# Recognition of a Rieske (2Fe-2S) domain protein by a helical minibinder

Target, the Rieske (2Fe-2S) domain protein from Thermoprotei: MVQEEKQYIELSLSEIPNKTPIRKEIGGLRGVLIVRIGDDIYAADDECPHEGCFLSDGYLNDEDRTITCTCHWSTFRLTDGASLTPEVTTKPMRLYRVERRGDRIVILIT
Starting design, an 84-residue minibinder: SKALRREMREQMRAILHSMSDEVDAYGEANAEEENDDAFFDDMFERVFAKMLKLSPASEAEIRAELEKRMAANKKQVARRKRAR

The two are predicted to dock like this:
Amino acid sequence: MVQEEKQYIELSLSEIPNKTPIRKEIGGLRGVLIVRIGDDIYAADDECPHEGCFLSDGYLNDEDRTITCTCHWSTFRLTDGASLTPEVTTKPMRLYRVERRGDRIVILIT
Amino acid sequence: SKALRREMREQMRAILHSMSDEVDAYGEANAEEENDDAFFDDMFERVFAKMLKLSPASEAEIRAELEKRMAANKKQVARRKRAR
Repeated sequence: MVQEEKQYIELSLSEIPNKTPIRKEIGGLRGVLIVRIGDDIYAADDECPHEGCFLSDGYLNDEDRTITCTCHWSTFRLTDGASLTPEVTTKPMRLYRVERRGDRIVILIT
Repeated sequence: SKALRREMREQMRAILHSMSDEVDAYGEANAEEENDDAFFDDMFERVFAKMLKLSPASEAEIRAELEKRMAANKKQVARRKRAR
């Protein structure tokens, strides 16, 4: 059942592999990128802002905290969504708010 | 060092970006192909050769970083074929 007023994802921390991007489907053709680096959880619209390839299939640089879409090699910073490759796109990732309560992770889809 | 790795990674990204139209064309022309190893092995060697000329990073570091990116690129191409 699709939620109409607000959307969110709930999952346990154990469902999010460390340093391995995943995608969670949220209805239709829409998905959420989820990235865990240690205790830090990042969530974003999974569709690359440039051409709609999936960021969850991309390359994670955990050292610099960036995700790179491999379709046209656009790089985005996980902490604020900013594009680091303006020659490909200046559009940022759409980040989602992540709330963590112990092992429970809640991602607010806006 | 971090600075050396960052520079090598950016050089590698730029080369891969310059080849993205070729990868798009390959995926489109070979949508029914389930095994892309030959294409990506060839692409790996071409990018690797360019990186050895451009980067002072060790051969081992260049190879390791390129392997990660080729694996991700290959996964992405396979997903796009399934979506067609």

The effects on binding and the structures described here were computed by a structure prediction model, not measured, and real binding may differ.

## Helix 1 beside Glu63

Where Arg9 to Lys and Ser20 to Thr were made together in the starting design, the binder's affinity was predicted to slip sharply. Both positions lie on the binder's helix 1. Arg9 had formed a salt bridge with the target's Glu63, and Ser20 had rested against the target's His72. With both replacements in place, the model no longer settled on a placement for the binder. Lysine keeps the positive charge and threonine adds only a methyl group, so the contacts do not explain so large a fall. The starting design remained the running best.

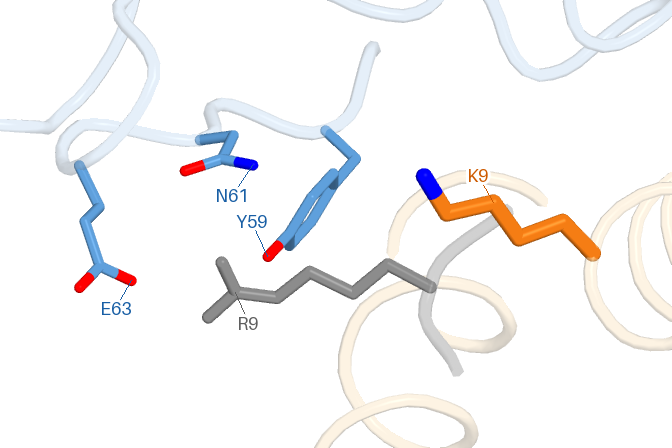
Binder Arg9 to Lys near the target's Tyr59, Asn61 and Glu63, laid onto the earlier pose, with the old side chain gray, the new one orange and the target's residues blue. Dashes in these pictures mark polar contacts in a single prediction; a bond that most other predictions lack is treated as absent in the text.

It was through Arg9 to Ser and Asn73 to Leu that the next candidate was modified, and its predicted affinity for the target fell by a wide margin. Binder Asn73, on helix 3, had sat against the target's Thr70 and Trp73. No reliable placement emerged for the changed binder. Serine carries no charge, so the loss of the salt bridge from position 9 to the target's Glu63 probably contributed, though the share due to leucine cannot be separated. The starting design was kept.

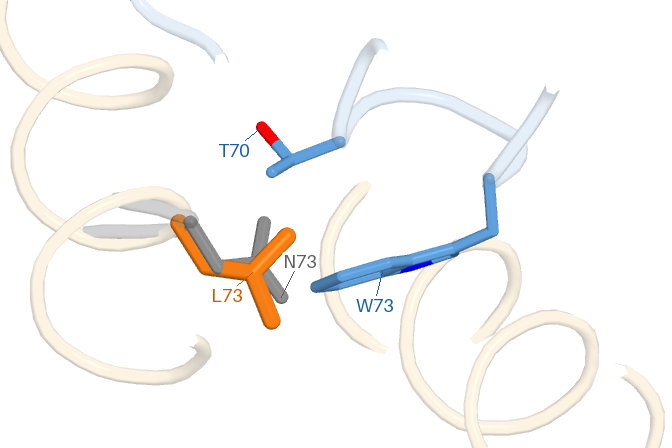
Binder Asn73 to Leu beside the target's Thr70 and Trp73, laid onto the earlier pose.

## Helix 3, from Tyr59 to Cys71

Swapping in Glu65 to Asn and Gln76 to Glu was predicted to leave the binder a much weaker binder of the target. Both residues belong to the binder's helix 3. Glu65 had hydrogen-bonded to the target's Tyr59, while Gln76 had lain against the target's Cys71. The model lost its confidence in where the binder sits. Asparagine is shorter than glutamate and may not have reached the tyrosine; the effect of the new charge at 76 was not isolated. Neither replacement was carried forward.

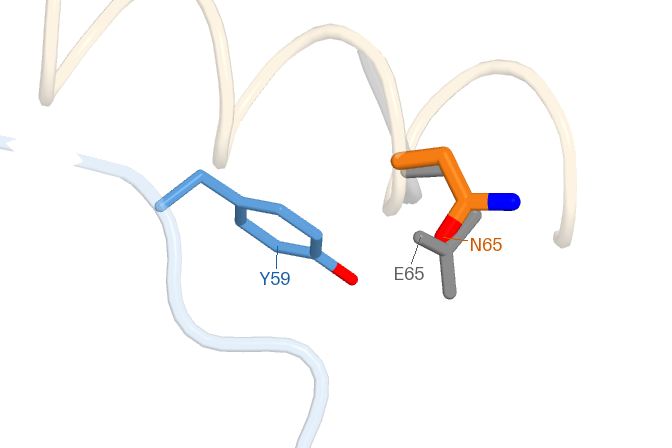
Binder Glu65 to Asn near the target's Tyr59, laid onto the earlier pose.

The paired Asp24 to Glu and Arg79 to Glu substitution was predicted to reduce affinity for the target greatly. On helix 1, binder Asp24 had hydrogen-bonded to the target's His72. On helix 3, binder Arg79 had formed a salt bridge with the target's Asp57 and also touched Phe54. The changed binder had no dependable placement. Glutamate at 79 would set a negative charge facing Asp57, a likely source of repulsion, although Asp24 to Glu may have added to the loss. The running best was unchanged.

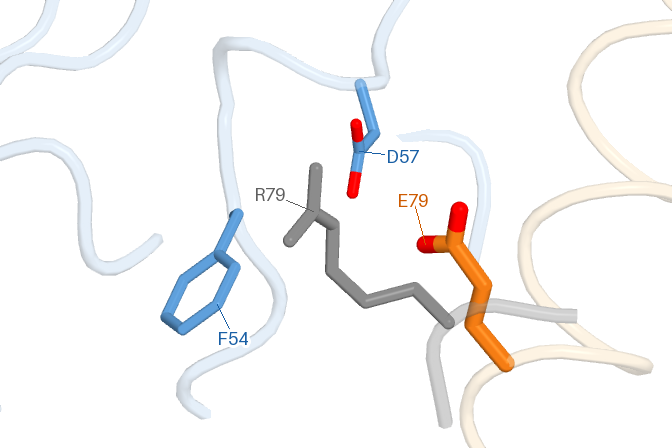
Binder Arg79 to Glu near the target's Phe54 and Asp57.

## The middle of helix 1 and the Trp73 surface

Against the running best, Arg13 to Gly and Leu16 to Arg were predicted to leave the binder a far poorer binder. Arg13 had hydrogen-bonded to the backbone of the target's Trp73, lain against Thr85 and formed a salt bridge with Glu87. Leu16 had covered the side chain of Trp73. The modelled complex lost its definite arrangement. Glycine has no side chain with which to replace any of the Arg13 contacts, which probably hurt; the part played by arginine at 16 remained unresolved. The starting design stayed in front.

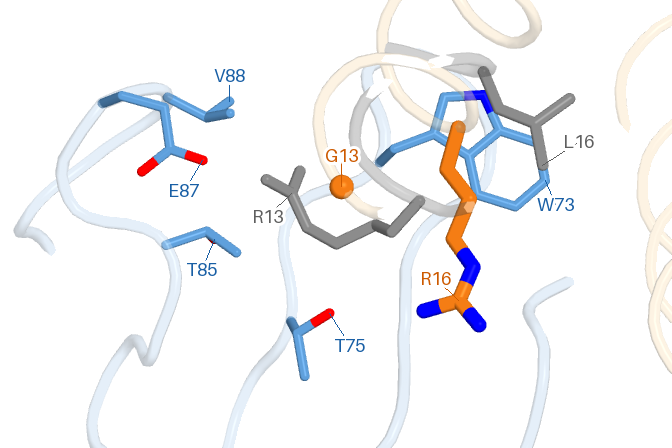
Binder Arg13 to Gly and Leu16 to Arg, with the target's Trp73, Thr75, Thr85, Glu87 and Val88, laid onto the earlier pose.

If you made Lys2 to Arg and Ala72 to Asn in this binder, predicted binding to the target went down steeply. Lys2, near the start of helix 1, had lain against the target's Glu63. Ala72, on helix 3, had made only slight contact with Asp57, Gly58, Tyr59 and Thr70. The candidate's position on the target became uncertain. Since Lys2 to Arg preserves the positive charge, the larger, polar asparagine at 72 is the more likely culprit, but the pair was not separated. Both replacements were dropped.

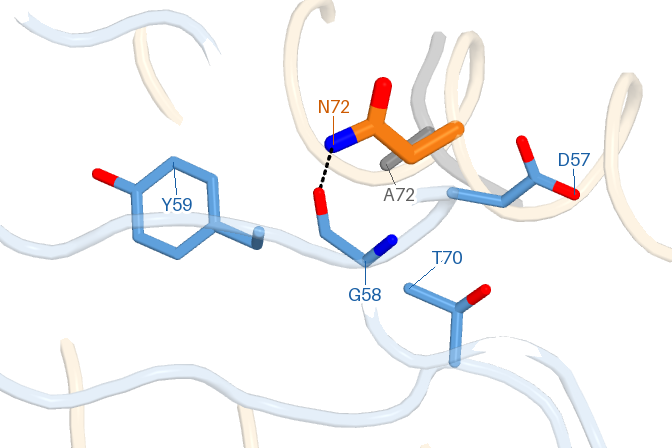
Binder Ala72 to Asn near the target's Asp57, Gly58, Tyr59 and Thr70.

Where Arg9 to Pro and His17 to Glu were made, this binder's affinity was predicted to slip severely. His17, on helix 1, had hydrogen-bonded to the backbone of the target's His72 and rested on Trp73; Arg9 had its salt bridge with Glu63. Neither set of contacts could be traced in a trustworthy model afterward. Proline commonly disrupts a helix when placed within one, so it may have disturbed helix 1 as well as removing a charge. The starting design was retained.

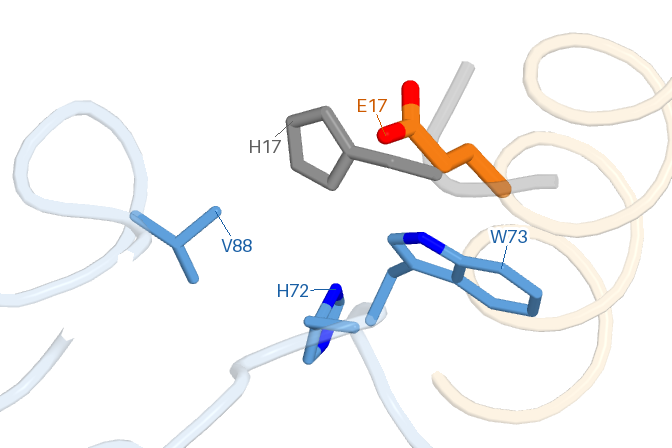
Binder His17 to Glu near the target's His72, Trp73 and Val88.

It was through Arg5 to Glu and Asn73 to Asp that the next candidate was modified, and its predicted affinity for the target fell heavily. Arg5 of the binder had formed a salt bridge with the target's Glu63, and Asn73 had touched Thr70 and Trp73. The binder could no longer be placed with confidence. Glutamate at 5 would bring like charges together at Glu63, a probable cost, while the effect of aspartate at 73 remained open. Nothing was carried forward.

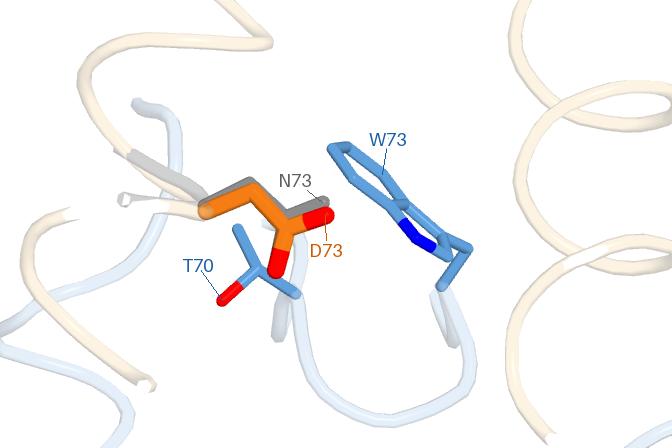
Binder Asn73 to Asp beside the target's Thr70 and Trp73.

## Helix 3 over Tyr59 and Trp73

Swapping in Lys68 to Met and Arg69 to Lys was predicted to leave the binder a weaker binder of the target, by a clear but not extreme margin. Met68 kept the contact that Lys68 had made with the target's Tyr59. Arg69 had spanned both Tyr59 and Trp73, whereas Lys69 reached only Trp73. Binder Asn73 gained a hydrogen bond to the backbone of Thr70, evidently without making up the difference. The lost coverage of Tyr59 by residue 69 may account for the decline. The starting design held its place.

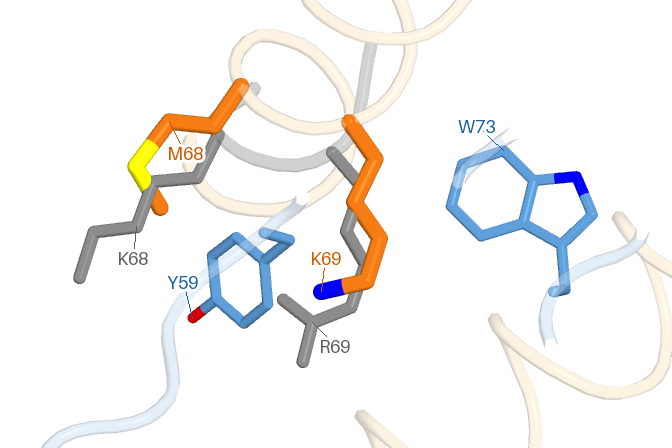
Binder Lys68 to Met and Arg69 to Lys near the target's Tyr59 and Trp73.

The paired Arg5 to Glu and Lys75 to Glu substitution was predicted to reduce affinity for the target drastically. Arg5 had been bridged to the target's Glu63, and Lys75, on helix 3, to the target's Asp57. The model gave no secure placement. Each replacement turned an attractive pairing of opposite charges into a potential repulsion, which is a plausible reason for the fall. The two were not tested apart, and the running best stood.

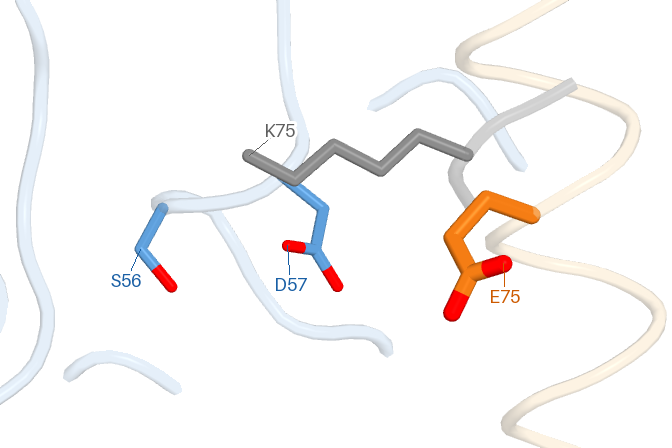
Binder Lys75 to Glu near the target's Ser56 and Asp57.

Against the running best, Ala72 to Tyr and Arg80 to Trp were predicted to leave the binder a far poorer binder. Ala72 had only grazed the target's Asp57, Gly58, Tyr59 and Thr70, and Arg80 had lain against Cys53 and Cys71. The placement of the modified binder was not reliable. Both new side chains are bulky and aromatic, so crowding is possible, particularly in place of the small alanine. The starting design was kept.

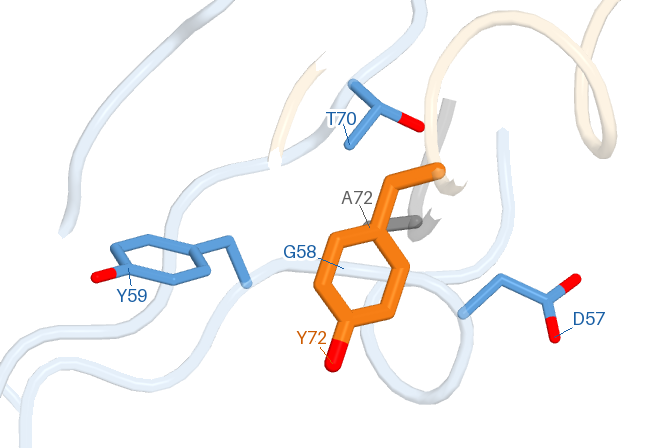
Binder Ala72 to Tyr near the target's Asp57, Gly58, Tyr59 and Thr70.

If you made Arg5 to Asp and Arg79 to Lys in this binder, predicted binding to the target went down by a large amount. Arg5 had paired with the target's Glu63, and Arg79 with Asp57 while also touching Phe54. No settled complex was obtained. Aspartate opposite Glu63 probably introduced repulsion; lysine at 79 retains the positive charge, and its own effect could not be judged here. Both replacements were discarded.

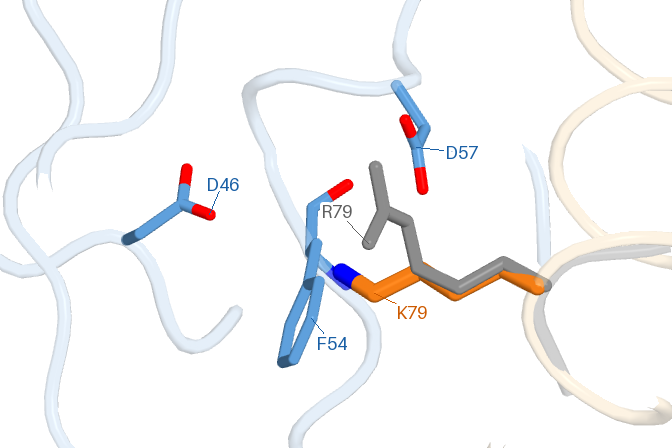
Binder Arg79 to Lys near the target's Asp46, Phe54 and Asp57, laid onto the earlier pose.

Where Arg9 to Lys and Arg69 to Met were made, this binder's affinity was predicted to climb steeply. Lys9 kept the salt bridge with the target's Glu63, and Met69 kept contact with both Tyr59 and Trp73. Nearby, binder Ala72 came against Gly58 and formed a hydrogen bond from its backbone to Thr70, while Asn73 hydrogen-bonded to the backbone of Thr70. The close approach of binder Glu10 to the target's Glu87, two like charges, disappeared. Uncharged, flexible methionine probably suits the two aromatic rings, though the gain belongs to the pair. Both replacements were carried forward in a new running best.

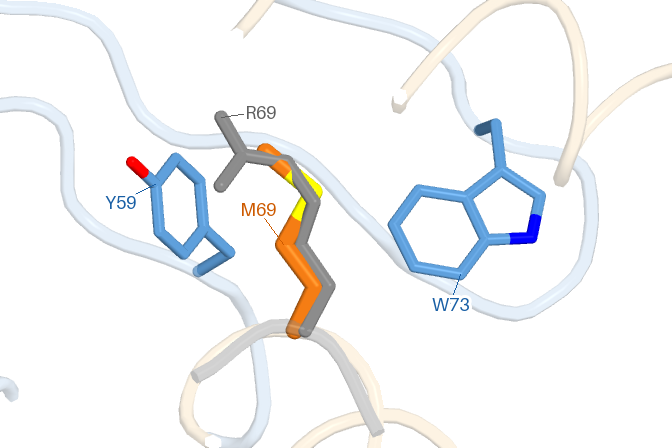
Binder Arg69 to Met beside the target's Tyr59 and Trp73.

## Helix 3 around Asp57, Thr70 and Cys71

It was through Arg13 to Gln and Gln76 to Tyr that the next candidate was modified, and its predicted affinity for the target fell greatly. Gln13 lost the hydrogen bond to the Trp73 backbone and the salt bridge with the target's Glu87, keeping only faint contact with Tyr59, Thr68 and Thr75. Tyr76 still met Cys53 and Cys71 but lost Gln76's hydrogen bond to the backbone of Phe54. Ala72 gained contact with Thr70, while Ser20, Asn73 and Lys75 each lost a contact. Uncharged glutamine cannot replace arginine's charge pairing, a likely part of the loss. The running best, with Lys9 and Met69, was kept.

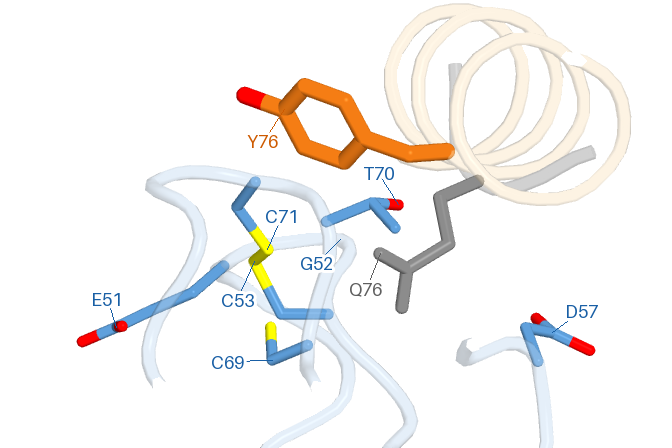
Binder Gln76 to Tyr near the target's Glu51, Gly52, Cys53, Asp57, Cys69, Thr70 and Cys71.

Swapping in Glu65 to Trp and Lys75 to Leu was predicted to leave the binder a much weaker binder of the target. Trp65 still covered the target's Tyr59, but the hydrogen bond from Glu65 was gone. Leu75 still touched Asp57, without the salt bridge. Binder Arg5 and Lys9 also lost their salt bridges with Glu63, and binder Asp24 came near the like-charged Glu51. New contacts from His17 to Val88 and from Asp24 to His72 did not compensate. The lost polar and charged pairings probably outweighed the contact that remained. The running best did not change.

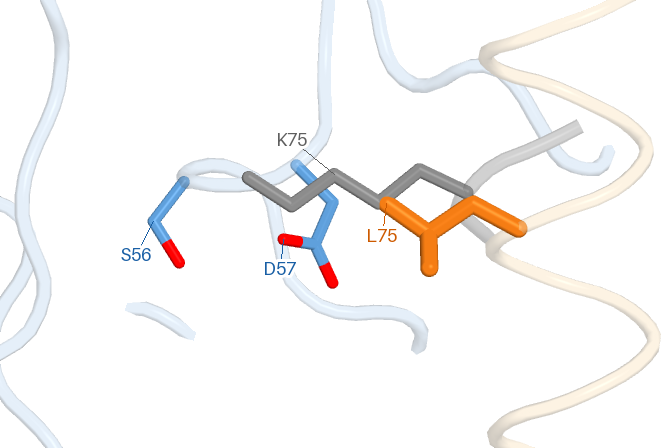
Binder Lys75 to Leu near the target's Ser56 and Asp57.

The paired Glu65 to Met and Gln76 to Asp substitution was predicted to reduce affinity for the target severely. Glu65 had both touched and hydrogen-bonded to the target's Tyr59; Gln76 had met Cys53 and Cys71 and hydrogen-bonded to the backbone of Phe54. The model could not place the new candidate convincingly. Methionine cannot form the hydrogen bond that glutamate's carboxylate made, a probable loss, but the effect of Asp76 was not isolated. Neither replacement was kept.

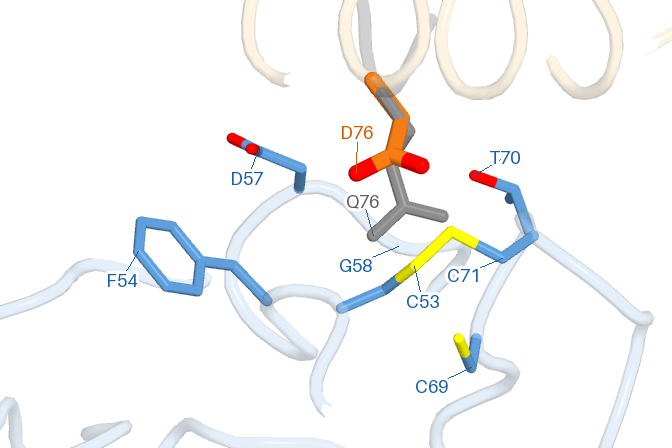
Binder Gln76 to Asp near the target's Cys53, Phe54, Asp57, Gly58, Cys69, Thr70 and Cys71.

Against the running best, Lys2 to Arg and Gln76 to Thr were predicted to leave the binder a clearly better binder. Lys2 had made only marginal contact with the target's Glu63 and Asp64; Arg2 formed a salt bridge with Asp64 and a hydrogen bond to the backbone of Glu63. Thr76 exchanged the contact with Cys53 and the hydrogen bond to Phe54 for a hydrogen bond to Thr70, and stayed against Cys71. Ala72 gained contact with Tyr59, though Lys75 lost its salt bridge with Asp57. The added charge pairing at position 2 may have helped, but credit is shared. Both replacements joined the running best.

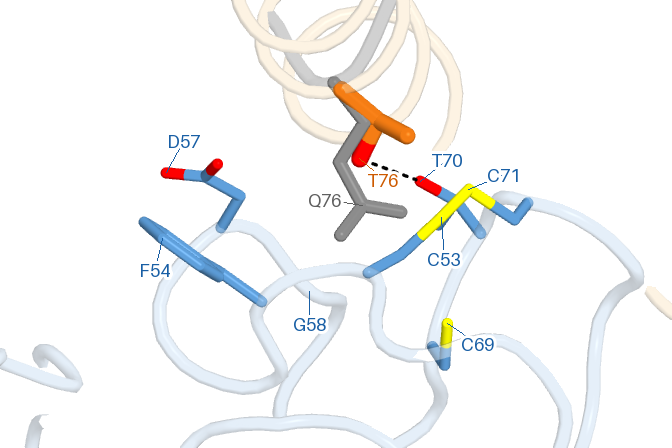
Binder Gln76 to Thr near the target's Cys53, Phe54, Asp57, Gly58, Cys69, Thr70 and Cys71.

If you made Leu16 to Trp and Arg79 to Lys in this binder, predicted binding to the target went down markedly. Trp16 still covered the target's Trp73, and Lys79 kept its salt bridge with Asp57 but lost contact with Phe54. The hydrogen bond between binder Asp24 and the target's His72 also vanished. Tryptophan is much larger than leucine and may have fitted less well, but the surviving contacts do not fully explain such a large fall. The running best was retained.

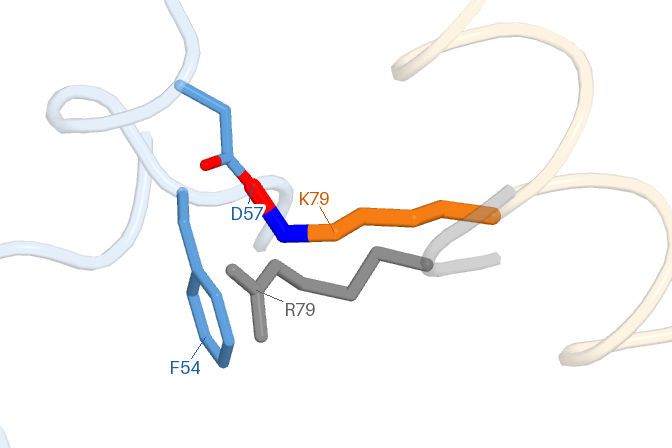
Binder Arg79 to Lys near the target's Phe54 and Asp57.

## The acidic pair, Glu63 and Asp64

Where Arg5 to Gln and Lys9 to Arg were made, this binder's affinity was predicted to slip, plainly but less than in the steepest falls. Gln5 had no lasting contact with the target, whereas Arg5 had bridged to Glu63. Arg9 paired with both Glu63 and Asp64, but Arg2 lost its salt bridge with Asp64 and its hydrogen bond to the Glu63 backbone. The uncharged glutamine probably cost more than the extra pairing at 9 returned. The replacements were not carried forward.

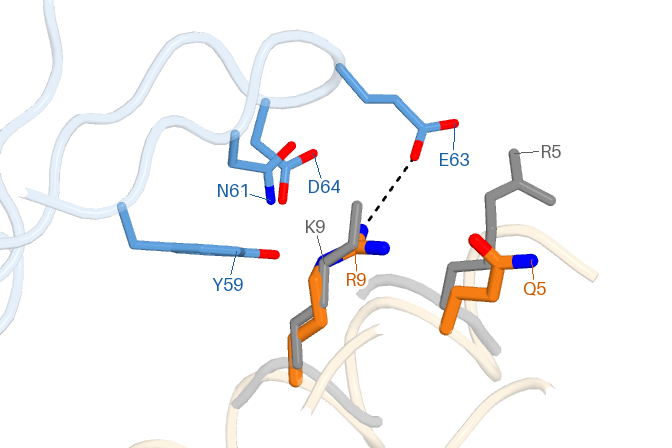
Binder Arg5 to Gln and Lys9 to Arg near the target's Tyr59, Asn61, Glu63 and Asp64.

The overall best was therefore the binder carrying Lys2 to Arg, Arg9 to Lys, Arg69 to Met and Gln76 to Thr, predicted to bind far better than the starting design and placed on the target with confidence.

Final design: SRALRREMKEQMRAILHSMSDEVDAYGEANAEEENDDAFFDDMFERVFAKMLKLSPASEAEIRAELEKMMAANKKTVARRKRAR

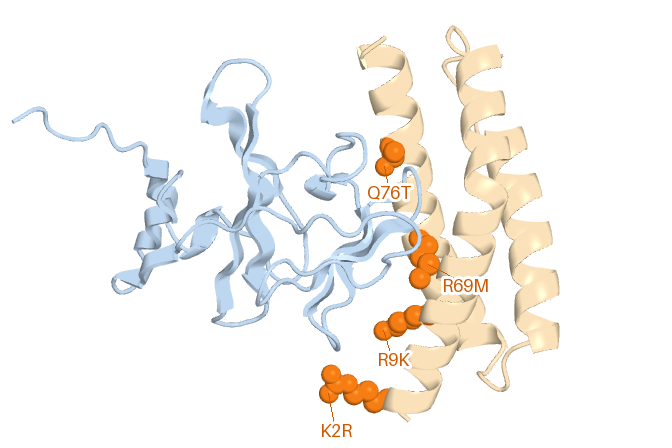
The whole final complex, with the target pale blue, the binder pale orange and the side chains that differ from the start shown as orange spheres.

## What this target wants from a binder

The predictions favored positive charge on the binder's helix 1 facing the target's Glu63 and Asp64. Arginine served at positions 2 and 5, and lysine at 9. Every candidate with an acidic or uncharged residue at 5 was predicted to be worse, though always with a second replacement present. Arginine at 13 is best kept for its links to Trp73 and Glu87.

Against Trp73, the predictions favored leucine at 16 and histidine at 17. At 69, methionine did well over Tyr59 and Trp73, while lysine lost the Tyr59 contact. Glutamate at 65 is worth keeping for its hydrogen bond to Tyr59: asparagine, tryptophan and methionine all accompanied large predicted losses.

On the rest of helix 3, position 72 favored small alanine, and 73 favored asparagine over leucine or aspartate. At 76, threonine appeared in a better candidate, whereas glutamate, aspartate and tyrosine appeared in much worse ones. Near Asp57, arginine at 79 and lysine at 75 are the safer choices, and acidic residues there are best avoided. Most of these replacements were made in pairs, so the lessons for single positions remain tentative.